# Designing a minibinder for a CoA-binding protein

The target is a CoA-binding protein from Litorivicinus lipolyticus.

Target sequence: MYGDDARVLELLRAPQHIGVLGVSRKPHRASYRVTEVLIAAGYRVSLINPSLAGQSLFDRPVYATLADATAAEGVLDWVDVFRAPEHLAAILDDAIACGARGLWGQLEVKDPIVAQRALDQGLKVVMDRCPAIELPRLRAHLT

Starting binder sequence: DDDDDDDWYDDYEWSPEYQELFNYLYQFYLEFRDEYSDEAADEAFSELAKIFYEYRDSEDAEELAEKFIEFVDEYLEELQQ

Predicted complex (target, then binder):
């Protein structure tokens, strides 16, 4: 339910519009470093953090909400979650409301009830994985 | 990393052990790709990722780091043949 390699490949095959939720401006933080990798890999990346809303990071704006990012940038293919797992239920509600097509929880960001609910709503789900690790690991299958 | 409290939304971070392993993985990957080939780097990274996933819950992070270094040394020797 937390996604297998086939599901991971679905979320990584270009083109993808990824919403990074919980992006940090501190260069040593996981969310900053993974965002760098995703941008360097050529994905379209929108940044969401209500505490940083209105600031610029990676030469693009930081949005307050997934809805704001969607309204400005278009539908998200998936949400890349850098939040403690207790927030996943509310994040899924927001993702559904804005029409996001997938939900990706970072290492240890997982909840089996939320994962099943997302699948029942038709979202693609990956949890407890890092896209920056998965990209080189599966690159041979991403043409 | 706690010297700027303006980001009240920030409640997730890798453990220090994950940060070190991630740094090692990516530095190795970038340097290896630079000296050999994209295909060789992807293959080596894929094997290191398997080691990471197999042992990431281990209480012996020093042993995991030693396994990474040992794999890298052996892989480099094979490529130079």
């Amino acid at each position: 339910m937390y996604g297998d390699d086939a599901r991971v490949l679905e979320l990584l095959r270009a083109p993808q519009h990824i919403g990074v939720l919980g992006v940090s401006r501190k260069p040593h933080r996981a969310s900053y470093r993974v965002t760098e990798v995703l941008i360097a890999a050529g994905y379209r990346v929108s940044l969401i953090n209500p505490s940083l809303a209105g600031q610029s990071l990676f030469d693009r704006p930081v949005y307050a909400t997934l809805a704001d990012a969607t309204a400005a940038e278009g539908v998200l293919d998936w949400v890349d979650v850098f939040r403690a797992p207790e927030h996943l239920a509310a994040i899924l509600d927001d993702a559904i409301a804005c029409g996001a097509r997938g939900l990706w929880g970072q290492l240890e960001v997982k909840d089996p009830i939320v994962a099943q609910r997302a699948l029942d709503q038709g979202l693609k789900v990956v949890m407890d994985r890092c896209p920056a690790i998965e990209l080189p690991r599966l690159r041979a299958h991403l043409t | 990393d706690d010297d700027d409290d303006d980001d009240w939304y920030d409640d997730y971070e890798w453990s220090p052990e994950y940060q070190e392993l991630f740094n090692y993985l990516y530095q190795f990957y970038l340097e290896f790709r630079d000296e050999y080939s994209d295909e060789a780097a992807d293959e080596a990274f894929s094997e290191l990722a398997k080691i990471f996933y197999e042992y990431r819950d281990s209480e012996d992070a020093e042993e995991l780091a030693e396994k990474f270094i040992e794999f890298v040394d052996e892989y480099l020797e094979e490529l130079q043949q």

All structures and changes in binding described here are computed predictions, not measurements.

## Variant 1

Problem: Is the target predicted to be bound less tightly after the binder replacements W8E, Y12A and W14F?

Solution: Yes, less tightly, so the starting design remains the baseline. In the binder's N-terminal loop, E8 gives up the packing of W8 against target P50 and S51. A12 still touches target F82 and R83 but loses Q106, V109 and the hydrogen bonds to R29 and L107. F14 no longer reaches target V34 or Q106. Lost aromatic surface is a likely cause, though no one replacement can be blamed.

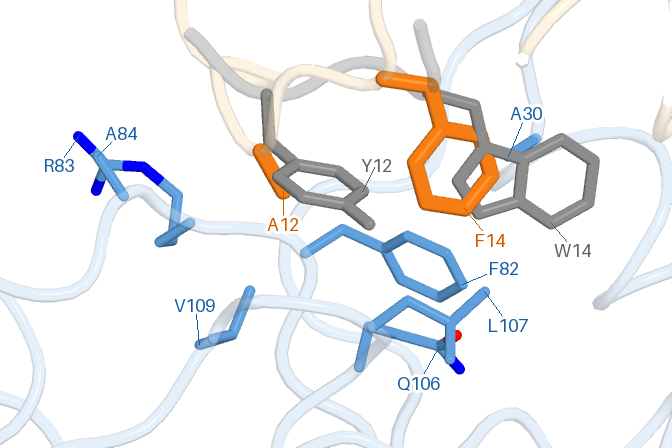
Y12A and W14F near target F82, R83 and L107, with old side chains in gray, new ones in orange and target residues in blue. Here and below, any dashes link polar atoms that lie close in one sampled model; some don't hold up in repeat predictions, and the text doesn't count them.

## Variant 2

Problem: Are D1L, D4Y and F52I harmful or helpful to the predicted complex?

Solution: Helpful, and this variant becomes the baseline. Binder position 1 has no lasting target contact before or after, and Y4 loses the salt bridge from D4 to target R25. In helix 2, I52 keeps target I133 but releases L107, which binder Y12 now packs against. The salt bridge to target R139 passes from binder D42 to E39. These mixed changes do not clearly explain the gain.

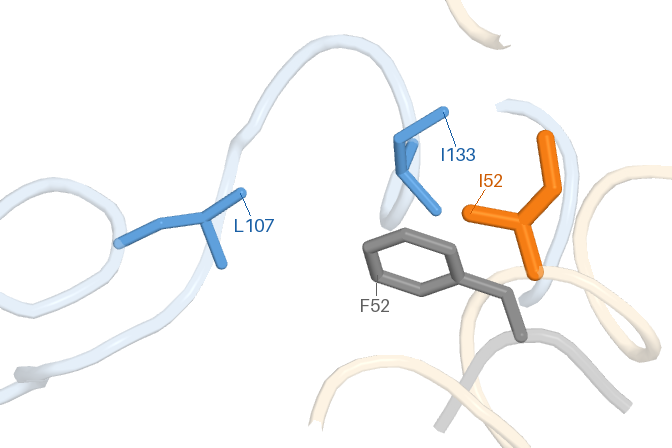
F52I beside target L107 and I133.

## Variant 3

Problem: Assume W8E, Y9E and S46A are introduced. Is binding predicted to drop?

Solution: Yes, it is predicted to drop, and the baseline stays. Binder Y9 lies against target L21, G22, N49, P50 and R83. E9 forms a salt bridge with R83 but retains packing only with P50, while E8 merely grazes target S51. A46, in helix 2, cannot make the serine's hydrogen bond to the target P136 backbone. The new charge pair apparently does not repay these losses.

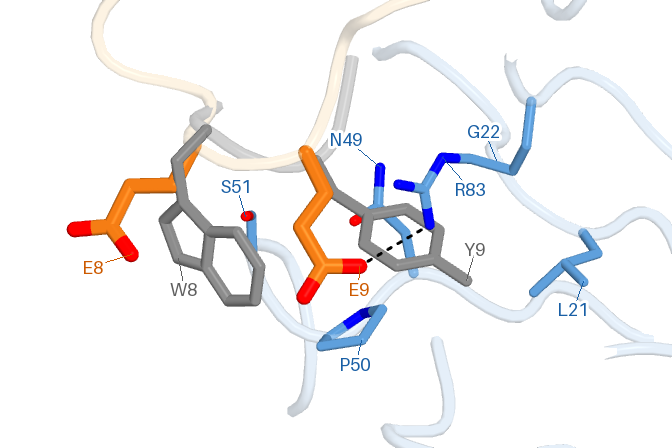
Y9E and W8E near target L21, P50, S51 and R83.

## Variant 4

Problem: Will the modelled hold on the target loosen after D11N and Y18L?

Solution: Yes, it loosens, so neither is kept. Binder D11 forms a salt bridge with target R83 and hydrogen bonds with H87 and the A84 backbone. Neutral N11 loses all of these despite its similar shape, suggesting that the charge matters. In helix 1, L18 only brushes target L107, where Y18 packs, and this may also contribute.

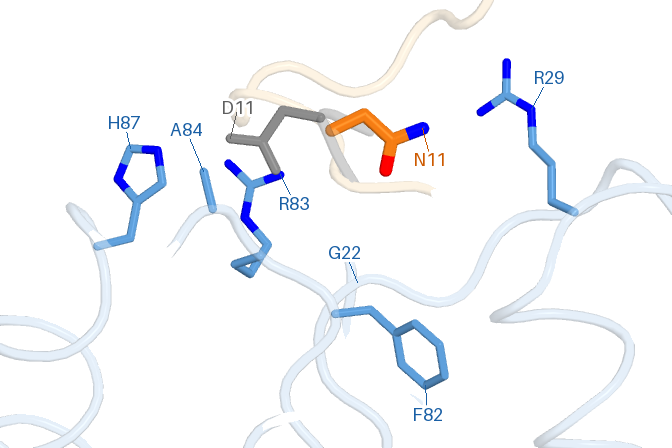
D11N near target R83, A84 and H87.

## Variant 5

Problem: Do Y9H, D11E and F22Y harm or help predicted binding?

Solution: They harm it greatly and are discarded. The variant has no reliable placement on the target, so its contacts are unknown. H9 offers a smaller ring, E11 extends the carboxylate that meets target R83, and Y22 adds a hydroxyl where binder F22 rests on target R33, A132 and I133. Even conservative replacements can evidently be costly together.

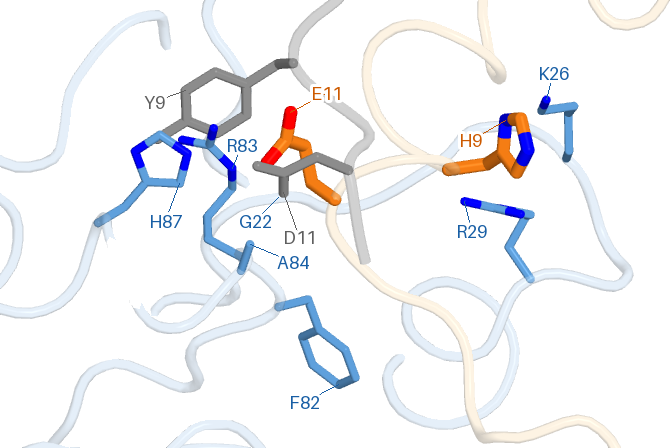
Y9H and D11E near target G22, R83 and H87, with the variant laid onto the baseline's pose.

## Variant 6

Problem: Suppose the binder receives D11Y, W14V and Y18L. Is binding expected to fall?

Solution: Yes, it is expected to fall steeply, and the baseline stands. No dependable bound arrangement emerges. Y11 lacks the charge that pairs with target R83. V14 is much smaller than the tryptophan covering target A30, V34 and L107, and L18 removes another ring from L107. Losing charge and nonpolar coverage together plausibly undermines the interface.

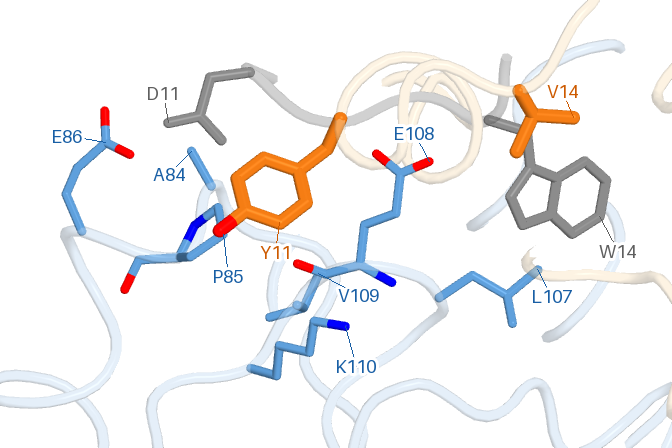
D11Y and W14V near target A84, L107 and V109, with the variant overlaid on the baseline's pose.

## Variant 7

Problem: Is the target predicted to be held less tightly after D5Y, D42N and S46D?

Solution: Yes, less tightly, and the baseline is unchanged. Binder position 5 makes no persistent contact either way. In helix 2, N42 loses touch with target R139, while D46 trades a hydrogen bond to the target P136 backbone for packing and a salt bridge with R139. Binder E39 loses its own bridge to R139, so the charge pair seems merely relocated. Binder Y26 also loses its links to target V37 and A132.

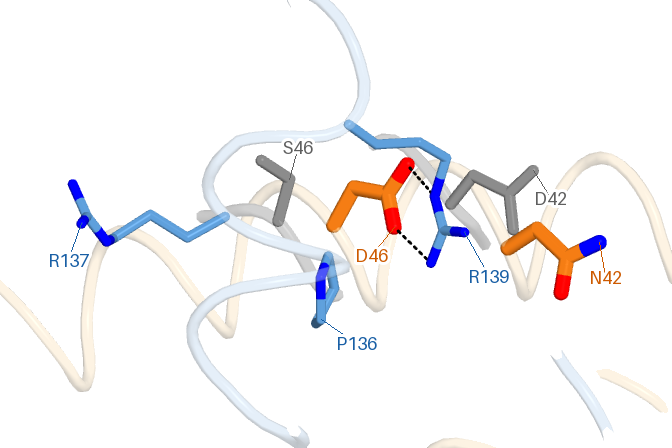
S46D and D42N beside target P136, R137 and R139.

## Variant 8

Problem: Are W8E, Y9D and I52F harmful or helpful to the modelled complex?

Solution: Harmful, so they are dropped. The binder shifts on the target, and E8 has no stable contact. D9 hydrogen bonds to target S51 but abandons the tyrosine's site between L21, P50 and R83. F52 restores the original packing on target L107 without rescuing the variant. As in variant 3, acids appear to be poor substitutes for the rings at binder positions 8 and 9.

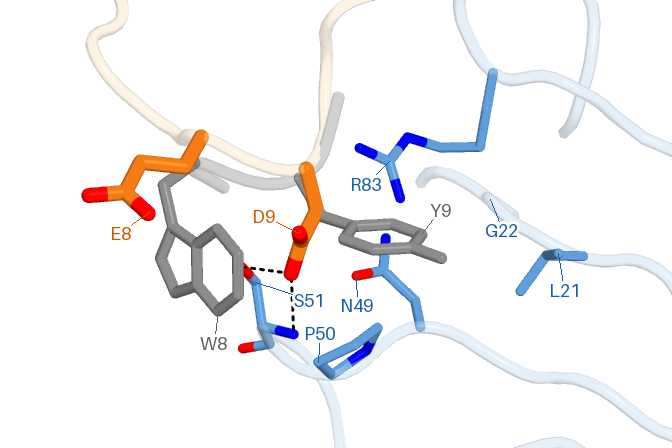
Y9D and W8E near target L21, P50, S51 and R83.

## Variant 9

Problem: Assume Y12M, E13I and Y53I are made. Is binding predicted to drop?

Solution: Yes, a sharp drop is predicted, and the baseline stays. The binder's position becomes uncertain. M12 removes the ring lying among target F82, R83, Q106, L107 and V109. I13 cannot form the glutamate's salt bridge with target R29, and I53 lacks the hydroxyl available to bond with target R129. Any of these could contribute.

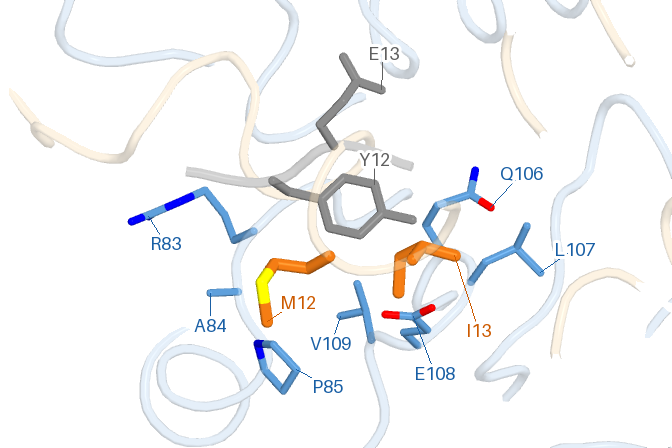
Y12M and E13I near target R83, Q106 and V109, with the variant laid onto the baseline's pose.

## Variant 10

Problem: Will computed binding be weaker after E13N, D42H and Y53S?

Solution: Yes, weaker, so none is carried forward. N13 keeps the hydrogen bond to the target A30 backbone but loses the salt bridge to R29. H42 packs against target R139 much as D42 does. In helix 2, the small S53 loses target R129 and E134 and only skims R137. Positions 13 and 53 are therefore the likelier sources of the decline.

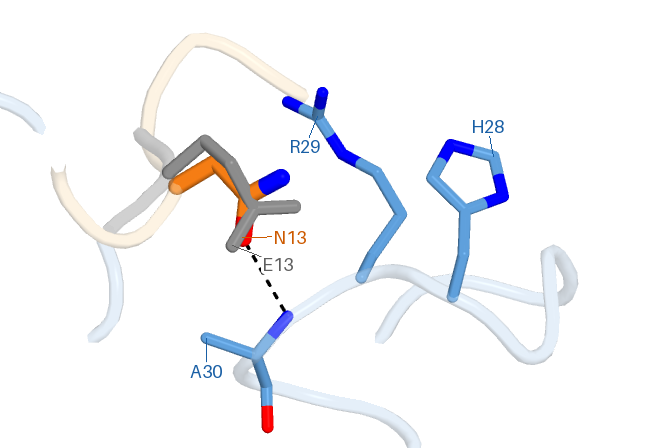
E13N beside target H28, R29 and A30.

## Variant 11

Problem: Do D10A, Y12K and I52V hurt or help the predicted complex?

Solution: They hurt it badly and are rejected. No trustworthy bound structure is obtained. A10 removes an acid that pairs with target R29, while K12 puts positive charge in place of a ring near target R29 and R83, which could cause repulsion. V52 shortens the side chain resting on target I133.

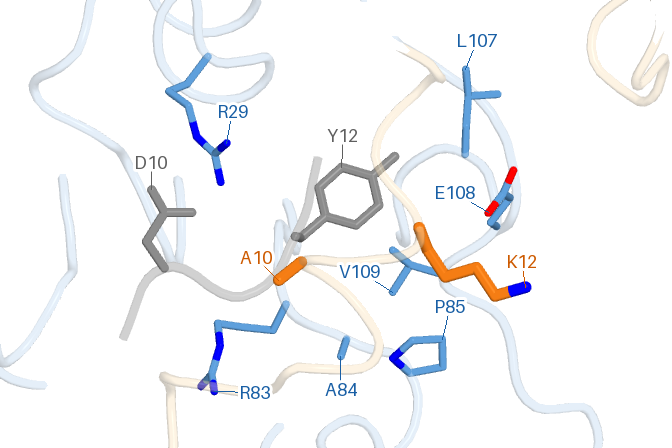
Y12K and D10A near target R29, R83 and L107, with the variant overlaid on the baseline's pose.

## Variant 12

Problem: Suppose Y12I and F45V are introduced. Is binding expected to decline?

Solution: Yes, it is expected to decline greatly, and the baseline holds. The model cannot place the binder with confidence. Branched I12 has neither the flat face nor the hydroxyl of tyrosine, and V45 offers target P136 less surface than phenylalanine. Hydrophobic character alone seems insufficient at one or both sites.

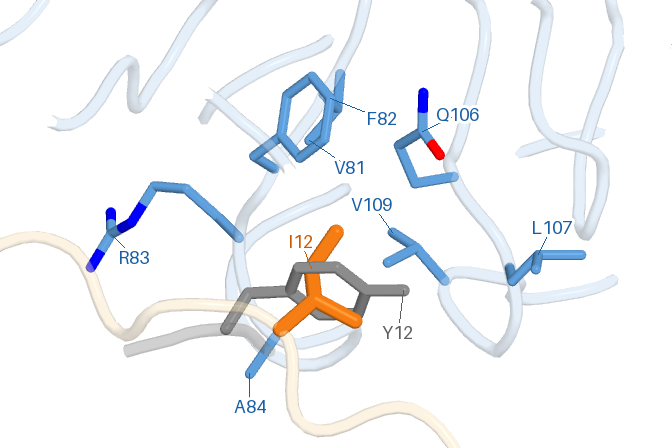
Y12I near target F82, R83, Q106 and L107.

## Variant 13

Problem: Is the target predicted to be bound less tightly after Y12F, Q19E and D42Y?

Solution: Yes, far less tightly, so these are set aside. Again the bound geometry is unresolved. F12 lacks the hydroxyl that can bond to the target L107 backbone. E19, in helix 1, removes the amide of a glutamine that bonds to the target H28 backbone, and Y42 adds bulk beside target R139. Their separate effects are unknown.

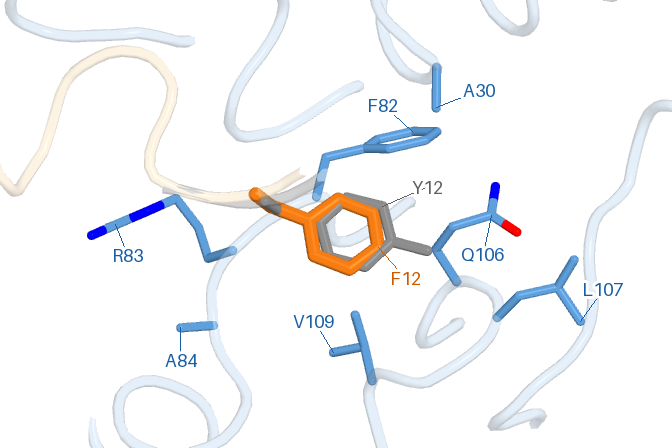
Y12F near target F82, Q106, L107 and V109.

## Variant 14

Problem: Are Y12F, E13D and D42W harmful or helpful to predicted binding?

Solution: Harmful, and the baseline remains. F12 keeps most of the tyrosine's packing but loses target L107, hydrogen bond included. D13 preserves the salt bridge to target R29, and W42 spreads over target L135, P136 and R139. Binder Y26 and Y53 lose hydrogen bonds to target A132 and R129, respectively. The missing bonds may outweigh the added packing. Since this variant still docks, Y12F alone is unlikely to explain the collapse of variant 13.

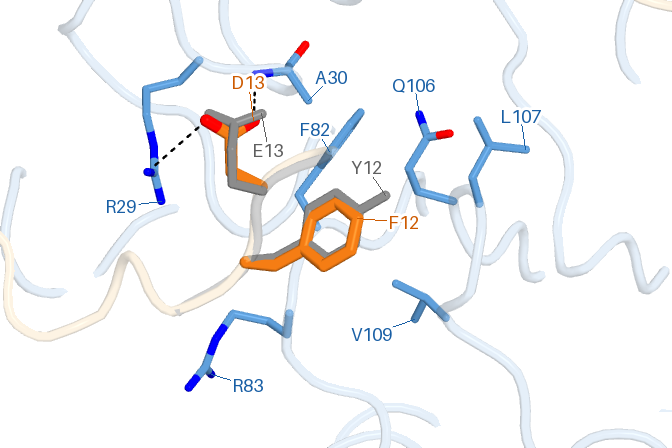
Y12F and E13D near target R29, F82 and L107.

## Variant 15

Problem: Assume D3Y and F45L are introduced. Is binding predicted to drop?

Solution: No, it is predicted to rise, and this variant becomes the baseline. Binder D3 has no lasting contact, whereas Y3 packs against target S51. L45 maintains the contact with target P136. Binder D57 also no longer sits close to the like-charged target D128. Added packing and reduced repulsion may explain the gain, although binder Y12 and F22 lose packing on target L107 and I133, respectively. Neither replacement is tested alone.

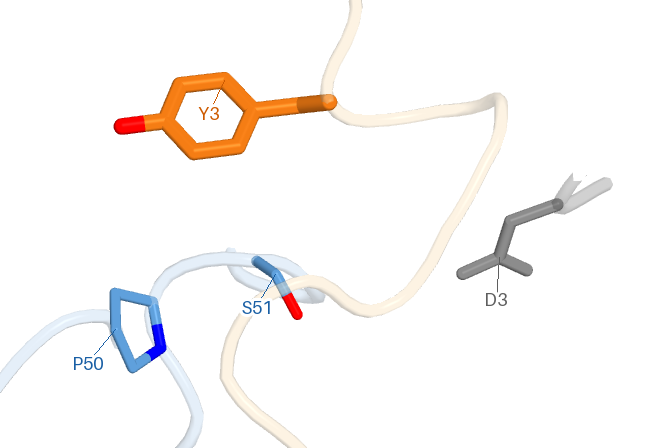
D3Y beside target P50 and S51, with the previous binder laid onto the new pose.

## Variant 16

Problem: Will the modelled grip on the target weaken after D11S and W14L?

Solution: Yes, it weakens severely, and the new baseline stays. No convincing docked arrangement is found. S11 is uncharged and cannot form a salt bridge with target R83. L14 has less surface than the tryptophan, which in this baseline covers target A30, R33 and V34. The result fits the earlier losses involving these positions.

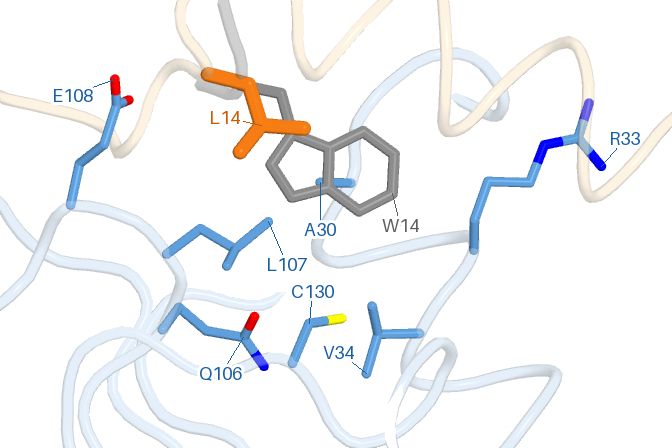
W14L near target A30, R33 and V34.

## Variant 17

Problem: Are D11N and Q19L harmful or helpful to the computed complex?

Solution: Very harmful, so neither is kept. N11 makes no sustained contact, forfeiting target R83, A84 and H87. L19 cannot make the glutamine's hydrogen bond to the target H28 backbone. Binder W8 and W14 find new packing, but binder D7 loses target N49 and L52. The fall exceeds that of variant 4, which also has D11N but differs in partner replacement and baseline.

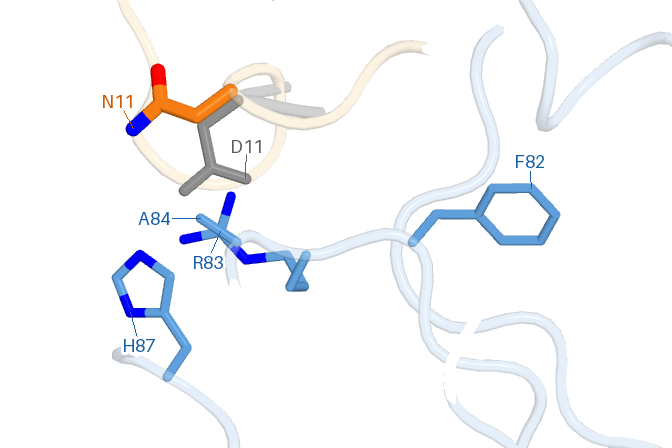
D11N near target F82, R83, A84 and H87.

## What the target wants from a binder

The best design is variant 15, which carries D1L, D3Y, D4Y, F45L and F52I. Its interface is modelled with confidence, and it is predicted to bind far better than the starting design.

Final binder sequence: LDYYDDDWYDDYEWSPEYQELFNYLYQFYLEFRDEYSDEAADEALSELAKIIYEYRDSEDAEELAEKFIEFVDEYLEELQQ

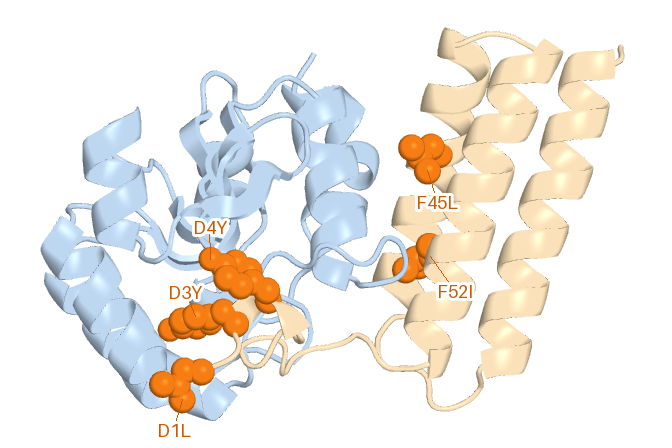
The final complex, with the target in pale blue, the binder in pale orange and side chains that differ from the start as orange spheres.

Because replacements always come in groups, preferences at single positions are inferences. The predictions favor preserving the binder loop from D7 to W14. It supplies broad aromatic side chains: W8 on target P50 and S51, Y9 between target L21, P50 and R83, Y12 against target F82 and Q106, and W14 over target A30 and V34. Its acids meet target arginines, with D10 and E13 at R29 and D11 at R83. Every variant altering any of positions 8 to 14 fares worse, even with close substitutes.

In the helices, the predictions favor keeping binder Y18 on target L107, Q19 bonded to the target H28 backbone, and Y53 against target R129 and R137. Medium-sized nonpolar side chains, L45 and I52, suit target P136 and I133. Both improved variants also exchange N-terminal aspartates for tyrosine or leucine.

The changes to avoid are shrinking the loop's rings, neutralizing its acids, and giving up existing packing or hydrogen bonds for a new salt bridge.